Client: The target is ribosomal RNA large subunit methyltransferase H from Sulfobacillus. Its sequence is: MRIRLLTVGKPRDPRLVTLTEEYLSRLPGWQWQWDWIKDEAHGDDAVERTLRDEKERLTSRIKPDDYLVLLDVEGQAVTSPQLAERLAKWLQAGRRVTFLVGGSYGVHSDLQRRADWRWSLSQLTFPHALVPLLVSEQIYRAWTIMKGHPYHKA

The starting design is a 68-residue minibinder: SRRKGYRLRLEILPAGEDIPILRLELEVVEDGEVREETFITLAGSLRMLRRAADVFTDVFEEYERENQ

Here is the predicted structure of the unmutated complex.
Amino acid sequence: MRIRLLTVGKPRDPRLVTLTEEYLSRLPGWQWQWDWIKDEAHGDDAVERTLRDEKERLTSRIKPDDYLVLLDVEGQAVTSPQLAERLAKWLQAGRRVTFLVGGSYGVHSDLQRRADWRWSLSQLTFPHALVPLLVSEQIYRAWTIMKGHPYHKA
Amino acid sequence: SRRKGYRLRLEILPAGEDIPILRLELEVVEDGEVREETFITLAGSLRMLRRAADVFTDVFEEYERENQ
Repeated sequence: MRIRLLTVGKPRDPRLVTLTEEYLSRLPGWQWQWDWIKDEAHGDDAVERTLRDEKERLTSRIKPDDYLVLLDVEGQAVTSPQLAERLAKWLQAGRRVTFLVGGSYGVHSDLQRRADWRWSLSQLTFPHALVPLLVSEQIYRAWTIMKGHPYHKA
Repeated sequence: SRRKGYRLRLEILPAGEDIPILRLELEVVEDGEVREETFITLAGSLRMLRRAADVFTDVFEEYERENQ
């Protein structure tokens, strides 16, 4: 299975990067990559311009046959067993699954509409720097459920 | 962002028969009152979870400073 993180920026703290990679590296036989665009935010009074510029650069990196998962506070919350069910279906489909993490202001509405699934990690917003680590851990946890490893319970 | 703050609680739950879990509780506090709270859990080895706890502490402290 092919997984890609596509992010606006990359965490400055190397511990976040190494922990994210540790979770993804624990998926035997899976290919993963982490791509990012430069974070060039224009300040609070230019949010729409920032989102539009980010949308153009992100869209150039998304192929039509990618399965696009958008991390979105307003998206769907799922349990780890529910994510495992999705993961099993993605594995059968054989497409690259791209997890898109926007910047501090989210993503342009065109990308929201392009997303095949909008996924919420939490109803509260977290620092966007944490999102890659949280996504990678959730993917790993879902994989352990699929394989019947010793459990988490929620 | 006025007198908005964050309160972070971290707990590693016993491994027992299960994989160790780091539970992160985030509370949004305004004027001394909890306005919102949420939970995040991470499963992993104790080494990974201790490292995650350390970095979460640093990240949330910086996040709070930047949003004052």

Where does it sit?

Consultant: On a mostly helical surface. The target's Leu124, Phe126, Pro127, Leu130 and Leu134 form a hydrophobic patch, while Arg15, Glu22, Tyr23, Arg26, Glu137 and Arg141 offer polar partners. The binder meets them with its third strand and its helix. Every structure and binding outcome discussed here is a computational prediction rather than a measurement.

Client: The first mutant changes the binder with V28L and L49F. What happens?

Consultant: The modelled interaction gets much weaker. Binder Val28, in the second strand, grazes target Leu124, and binder Leu49, in the helix, grazes target Tyr23. Neither larger replacement keeps a steady contact. The added bulk may disturb the binder's own packing, though either swap could be responsible.

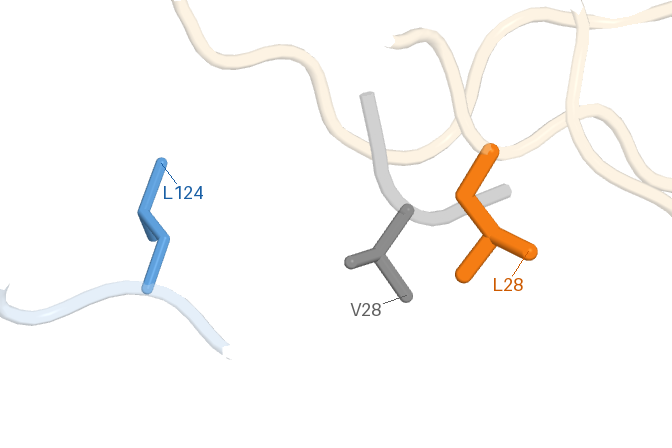
The V28L swap, with the old side chain in gray, the new one in orange and target Leu124 in blue. Throughout, dashed lines are the polar contacts of just the one model drawn; the description keeps to bonds found in a majority of the models.

Client: How about T41N with L42W, in the third strand?

Consultant: That pair greatly weakens the modelled interaction. Asn41 keeps the backbone hydrogen bond to target Arg141 but loses threonine's additional bond to it. Leu42 rests against target Glu137; tryptophan also reaches Leu133 and Leu134 and hydrogen-bonds to Tyr23. Meanwhile, the backbone of binder Ala43 trades target Glu137 for Tyr151. The extra packing seems not to make up for disturbing these polar links.

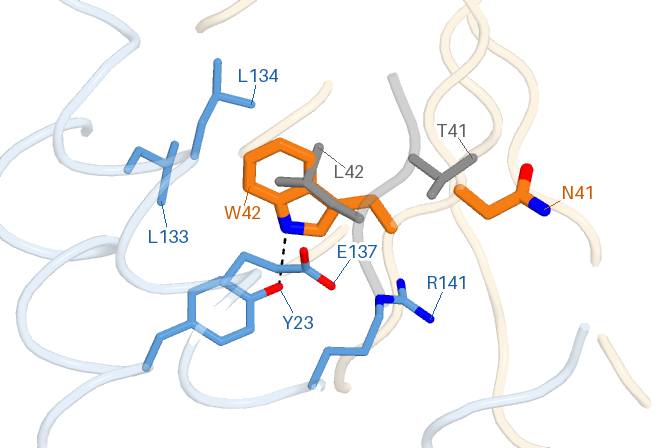
L42W and T41N beside target Tyr23, Leu133, Leu134, Glu137 and Arg141.

Client: And A43L, on the same strand?

Consultant: The modelled interaction is about unchanged, so the start remains the running best. Leucine keeps alanine's backbone hydrogen bonds to target Tyr23 and Glu137 and adds contact with Arg141 and Tyr151. This position probably contributes mainly through its backbone.

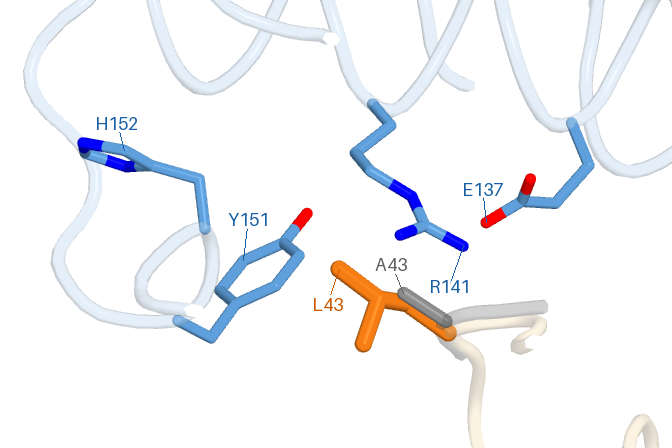
A43L with target Glu137, Arg141, Tyr151 and His152.

Client: What do I19R and I40V do together?

Consultant: They leave the modelled interaction much as it is. Binder Ile19, in a loop, only brushes target Tyr151, whereas arginine lies against Tyr151 and Thr144 and hydrogen-bonds to the latter. On the third strand, the shorter Val40 keeps target Phe126 but loses Leu134. A gain and a loss may cancel, or both may be minor.

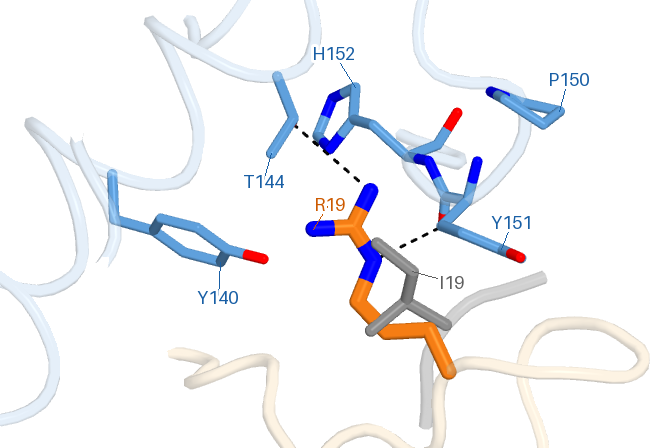
I19R near target Tyr140, Thr144 and Tyr151.

Client: What about the loop swap S45A?

Consultant: The modelled interaction becomes far weaker. Ser45 makes only glancing contact with target Arg26, yet the alanine mutant cannot be placed reliably on the target. That faint contact doesn't explain so large a loss.

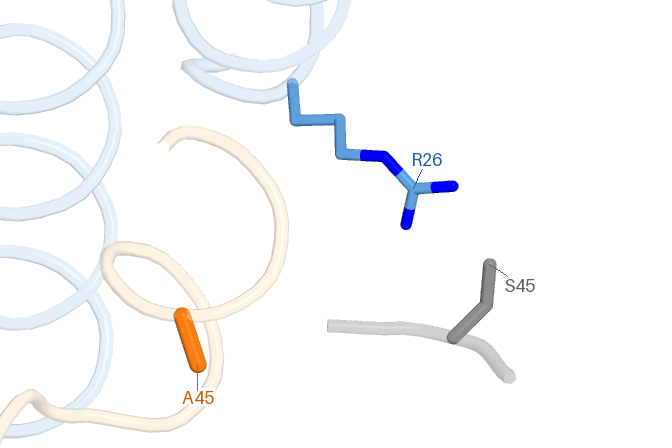
S45A laid onto the earlier design's pose, beside target Arg26.

Client: Suppose A43L is paired with D54P?

Consultant: The modelled interaction holds level. Leu43 retains the backbone bonds and touches target Tyr151. Binder position 54 skims target Arg15 as either aspartate or proline. Elsewhere, binder Leu26 gains target Leu124, while binder Arg51 loses target Leu19. Proline often strains a helix, but this pair shows no net cost.

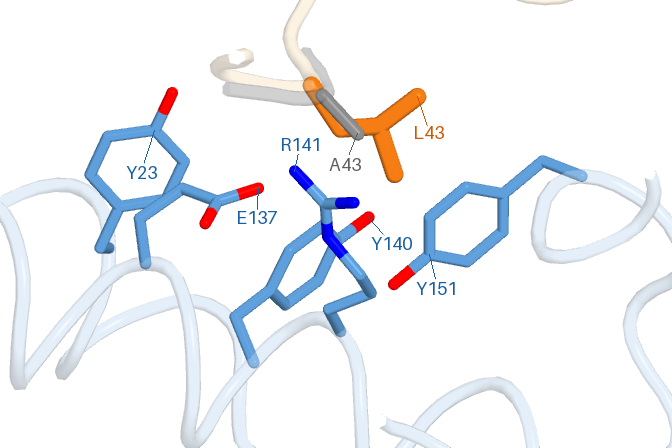
A43L among target Tyr23, Glu137, Arg141 and Tyr151.

Client: And I19A with L49A?

Consultant: This mutant has a much weaker modelled interaction. Ala19 brushes target Tyr151 just as isoleucine does, and Ala49 loses leucine's light touch on target Tyr23. New contacts from binder Leu42 to target Leu134 and from binder Ala43 to target Tyr151 don't compensate. Both mutants that replace Leu49 fare badly, suggesting that it supports the binder's fold, although neither isolates it.

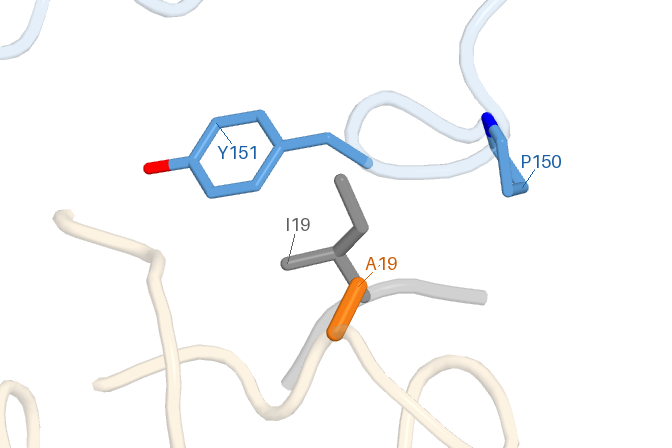
I19A next to target Pro150 and Tyr151.

Client: What comes of T38I with Y63E?

Consultant: The modelled interaction gets stronger, and this mutant becomes the running best. On the third strand, Thr38 touches target Leu124, while isoleucine reaches Phe126 as well. In the helix, Glu63 has a lighter contact with target Pro127 than tyrosine does, and binder Phe56 loses target Leu133. Replacing a hydroxyl with hydrocarbon plausibly suits the hydrophobic patch, but the credit belongs to the pair, and both swaps carry forward.

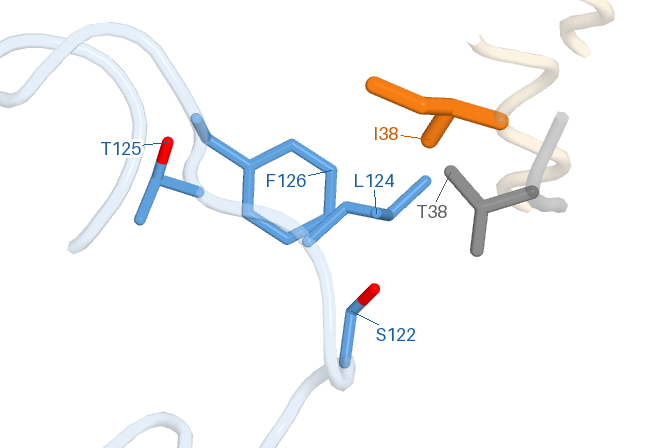
T38I with target Ser122, Leu124, Thr125 and Phe126.

Client: On that background, what does L10S do?

Consultant: It strengthens the modelled interaction and joins the running best. Position 10, in the first strand, has no steady target contact as leucine or serine, and binder Ala43 loses a contact with target Tyr151. The contacts don't account for the gain; an indirect effect through the binder's fold is possible.

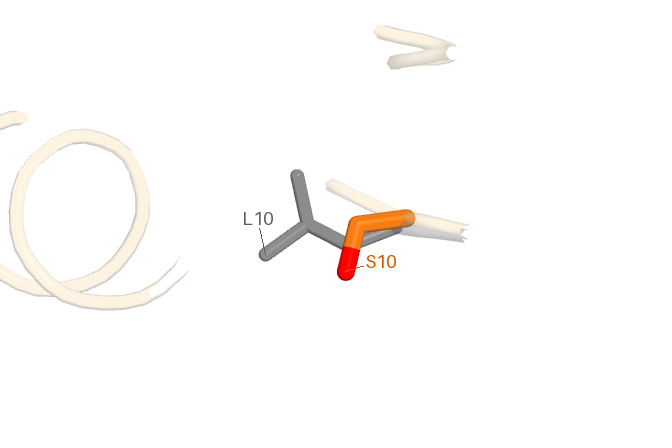
L10S, with no target residue close enough to be drawn.

Client: How does I40V fare alongside D58T?

Consultant: There is no real change in the modelled interaction, so neither is kept. Valine meets target Phe126 as isoleucine does. In the helix, Asp58's salt bridge to target Arg15 becomes a hydrogen bond from threonine, so a neutral polar partner may be enough there.

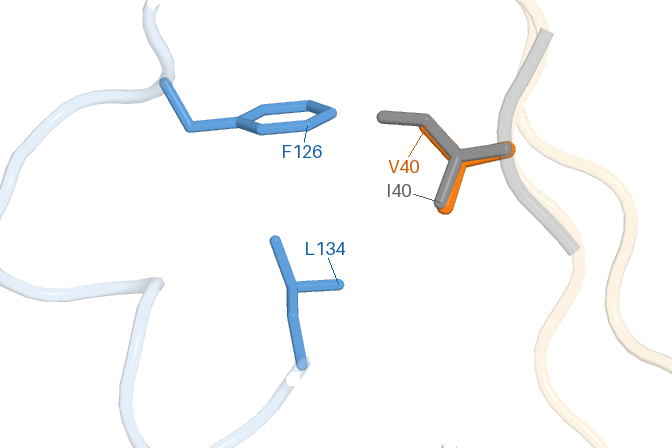
I40V beside target Phe126 and Leu134.

Client: What about G16N and S45P, both in loops?

Consultant: The modelled interaction stays about the same. Binder position 16 has no lasting target contact either way. Pro45 sits more fully against target Arg26 than serine does, without evident benefit.

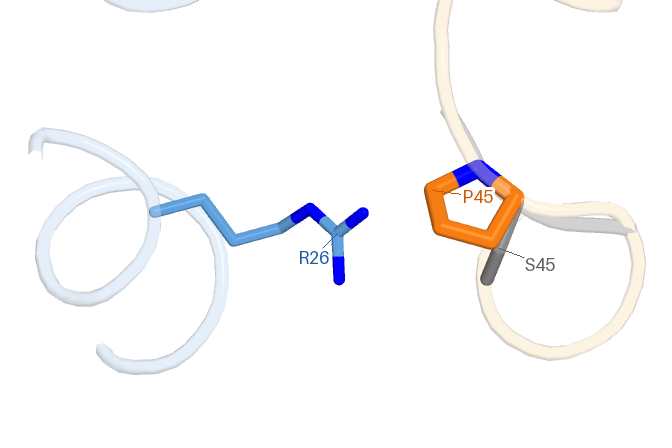
S45P, from the paired mutant, near target Arg26.

Client: And S45P alone?

Consultant: Again the modelled interaction matches the running best. Proline makes the same closer contact with target Arg26, so Ser45's hydroxyl appears dispensable here. Perhaps serine and proline both support a loop shape that alanine favors less, though the alanine swap belongs to an earlier background.

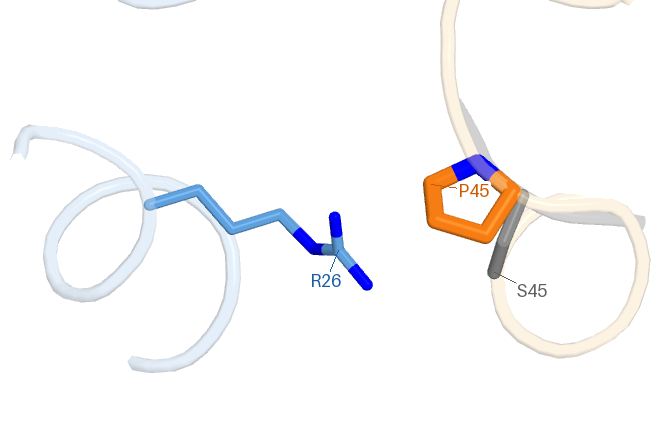
S45P on its own, near target Arg26.

Client: What happens next door with G44A?

Consultant: The modelled interaction weakens sharply. Gly44 grazes target Tyr23, and alanine grazes Arg26 too. Around it, binder Ala43's backbone bond moves from target Glu137 to Tyr151, and binder Met48 and Arg51 lose target Arg26 and Leu19 respectively, although binder Phe56 regains target Leu133. Glycine probably permits a turn or close approach that a methyl group obstructs.

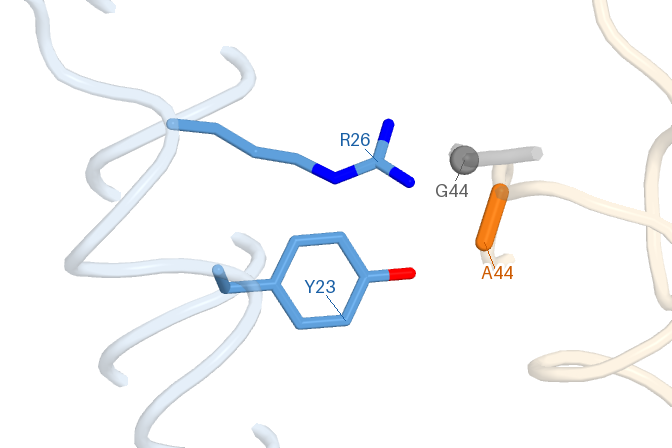
G44A with target Tyr23 and Arg26.

Client: How about F56V, in the helix?

Consultant: That makes little difference to the modelled interaction, and the running best stands. Both side chains contact target Leu130, which suggests that a smaller hydrophobic group can do the ring's job.

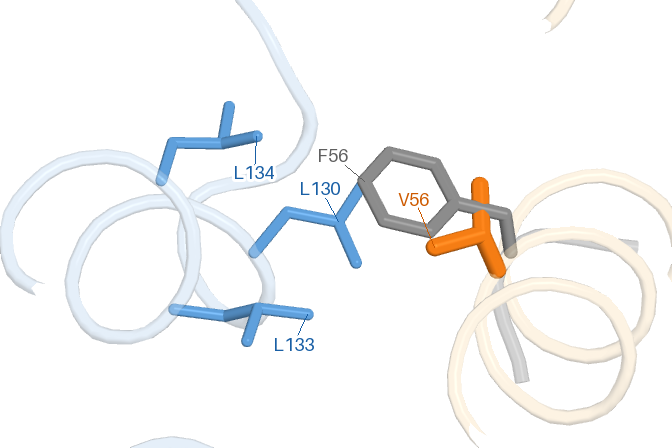
F56V near target Leu130, Leu133 and Leu134.

Client: And A43L combined with G44A?

Consultant: A far weaker modelled interaction results. The running best has Ala43's backbone bonded to target Tyr23 and Glu137, with Gly44 close to Tyr23, but this mutant has no dependable placement. Since G44A is damaging alone and A43L is neutral in the starting design, losing glycine is the likelier cause.

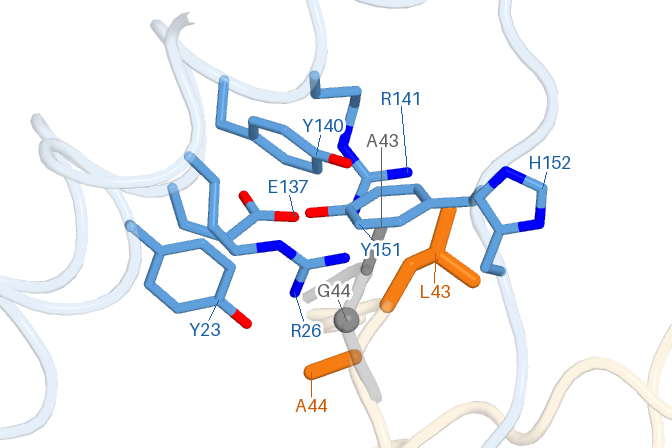
A43L and G44A among target Tyr23, Arg26, Glu137, Arg141 and Tyr151.

Client: What does L42P do?

Consultant: It makes the modelled interaction much weaker. Leu42 lies against target Glu137, whereas the proline mutant finds no convincing position on the target. Proline lacks an amide hydrogen and restricts the backbone, so it may distort the strand between binder Thr41 and Ala43, which both hydrogen-bond to the target.

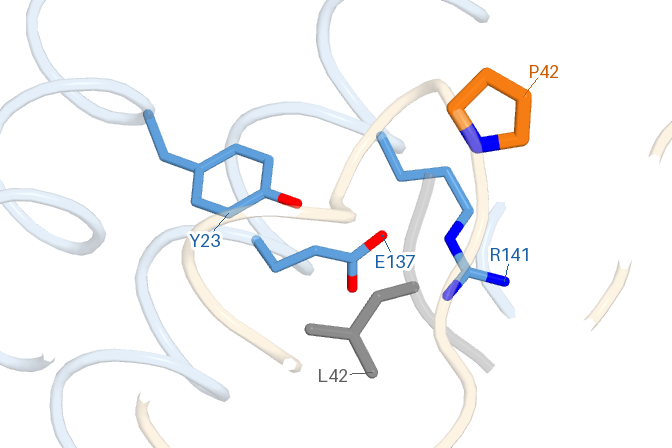
L42P laid onto the earlier design's pose, with target Tyr23, Glu137 and Arg141.

Client: Which design is best overall?

Consultant: The one carrying L10S, T38I and Y63E: SRRKGYRLRSEILPAGEDIPILRLELEVVEDGEVREEIFITLAGSLRMLRRAADVFTDVFEEEERENQ

Its modelled interaction is much stronger than the starting design's, and its interface is predicted with confidence.

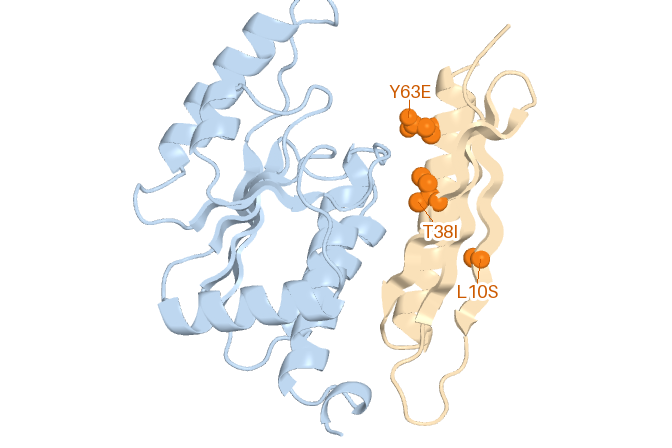
The whole final complex, with the target pale blue, the binder pale orange and the side chains that differ from the start as orange spheres.

Client: So what does this target want from a binder?

Consultant: The predictions favor hydrophobic cover for its patch: binder Ile38 and Ile40 on target Leu124 and Phe126, and binder Phe56, Val59 and Phe60 around target Pro127 and Leu130. Valine seems adequate at 40 or 56. Ile38 is favored together with Glu63, which lies against target Pro127, and serine is favored at binder position 10, away from the interface.

Along the helix, the predicted complex sets binder Met48, Arg51 and Val55 against the target stretch from Arg15 to Arg26. Charges complement each other, with binder Arg47 meeting target Glu22 and binder Asp58 meeting target Arg15, though threonine appears tolerated at 58.

The predictions also favor preserving binder Thr41 through Gly44, a segment whose backbone bonds to target Arg141, Tyr23 and Glu137. That means keeping glycine at 44 and avoiding proline at 42, alanine at 45 and the T41N and L42W pair, with caution about replacing Leu49. Extra contacts alone, such as those toward target Tyr151, bring no predicted advantage.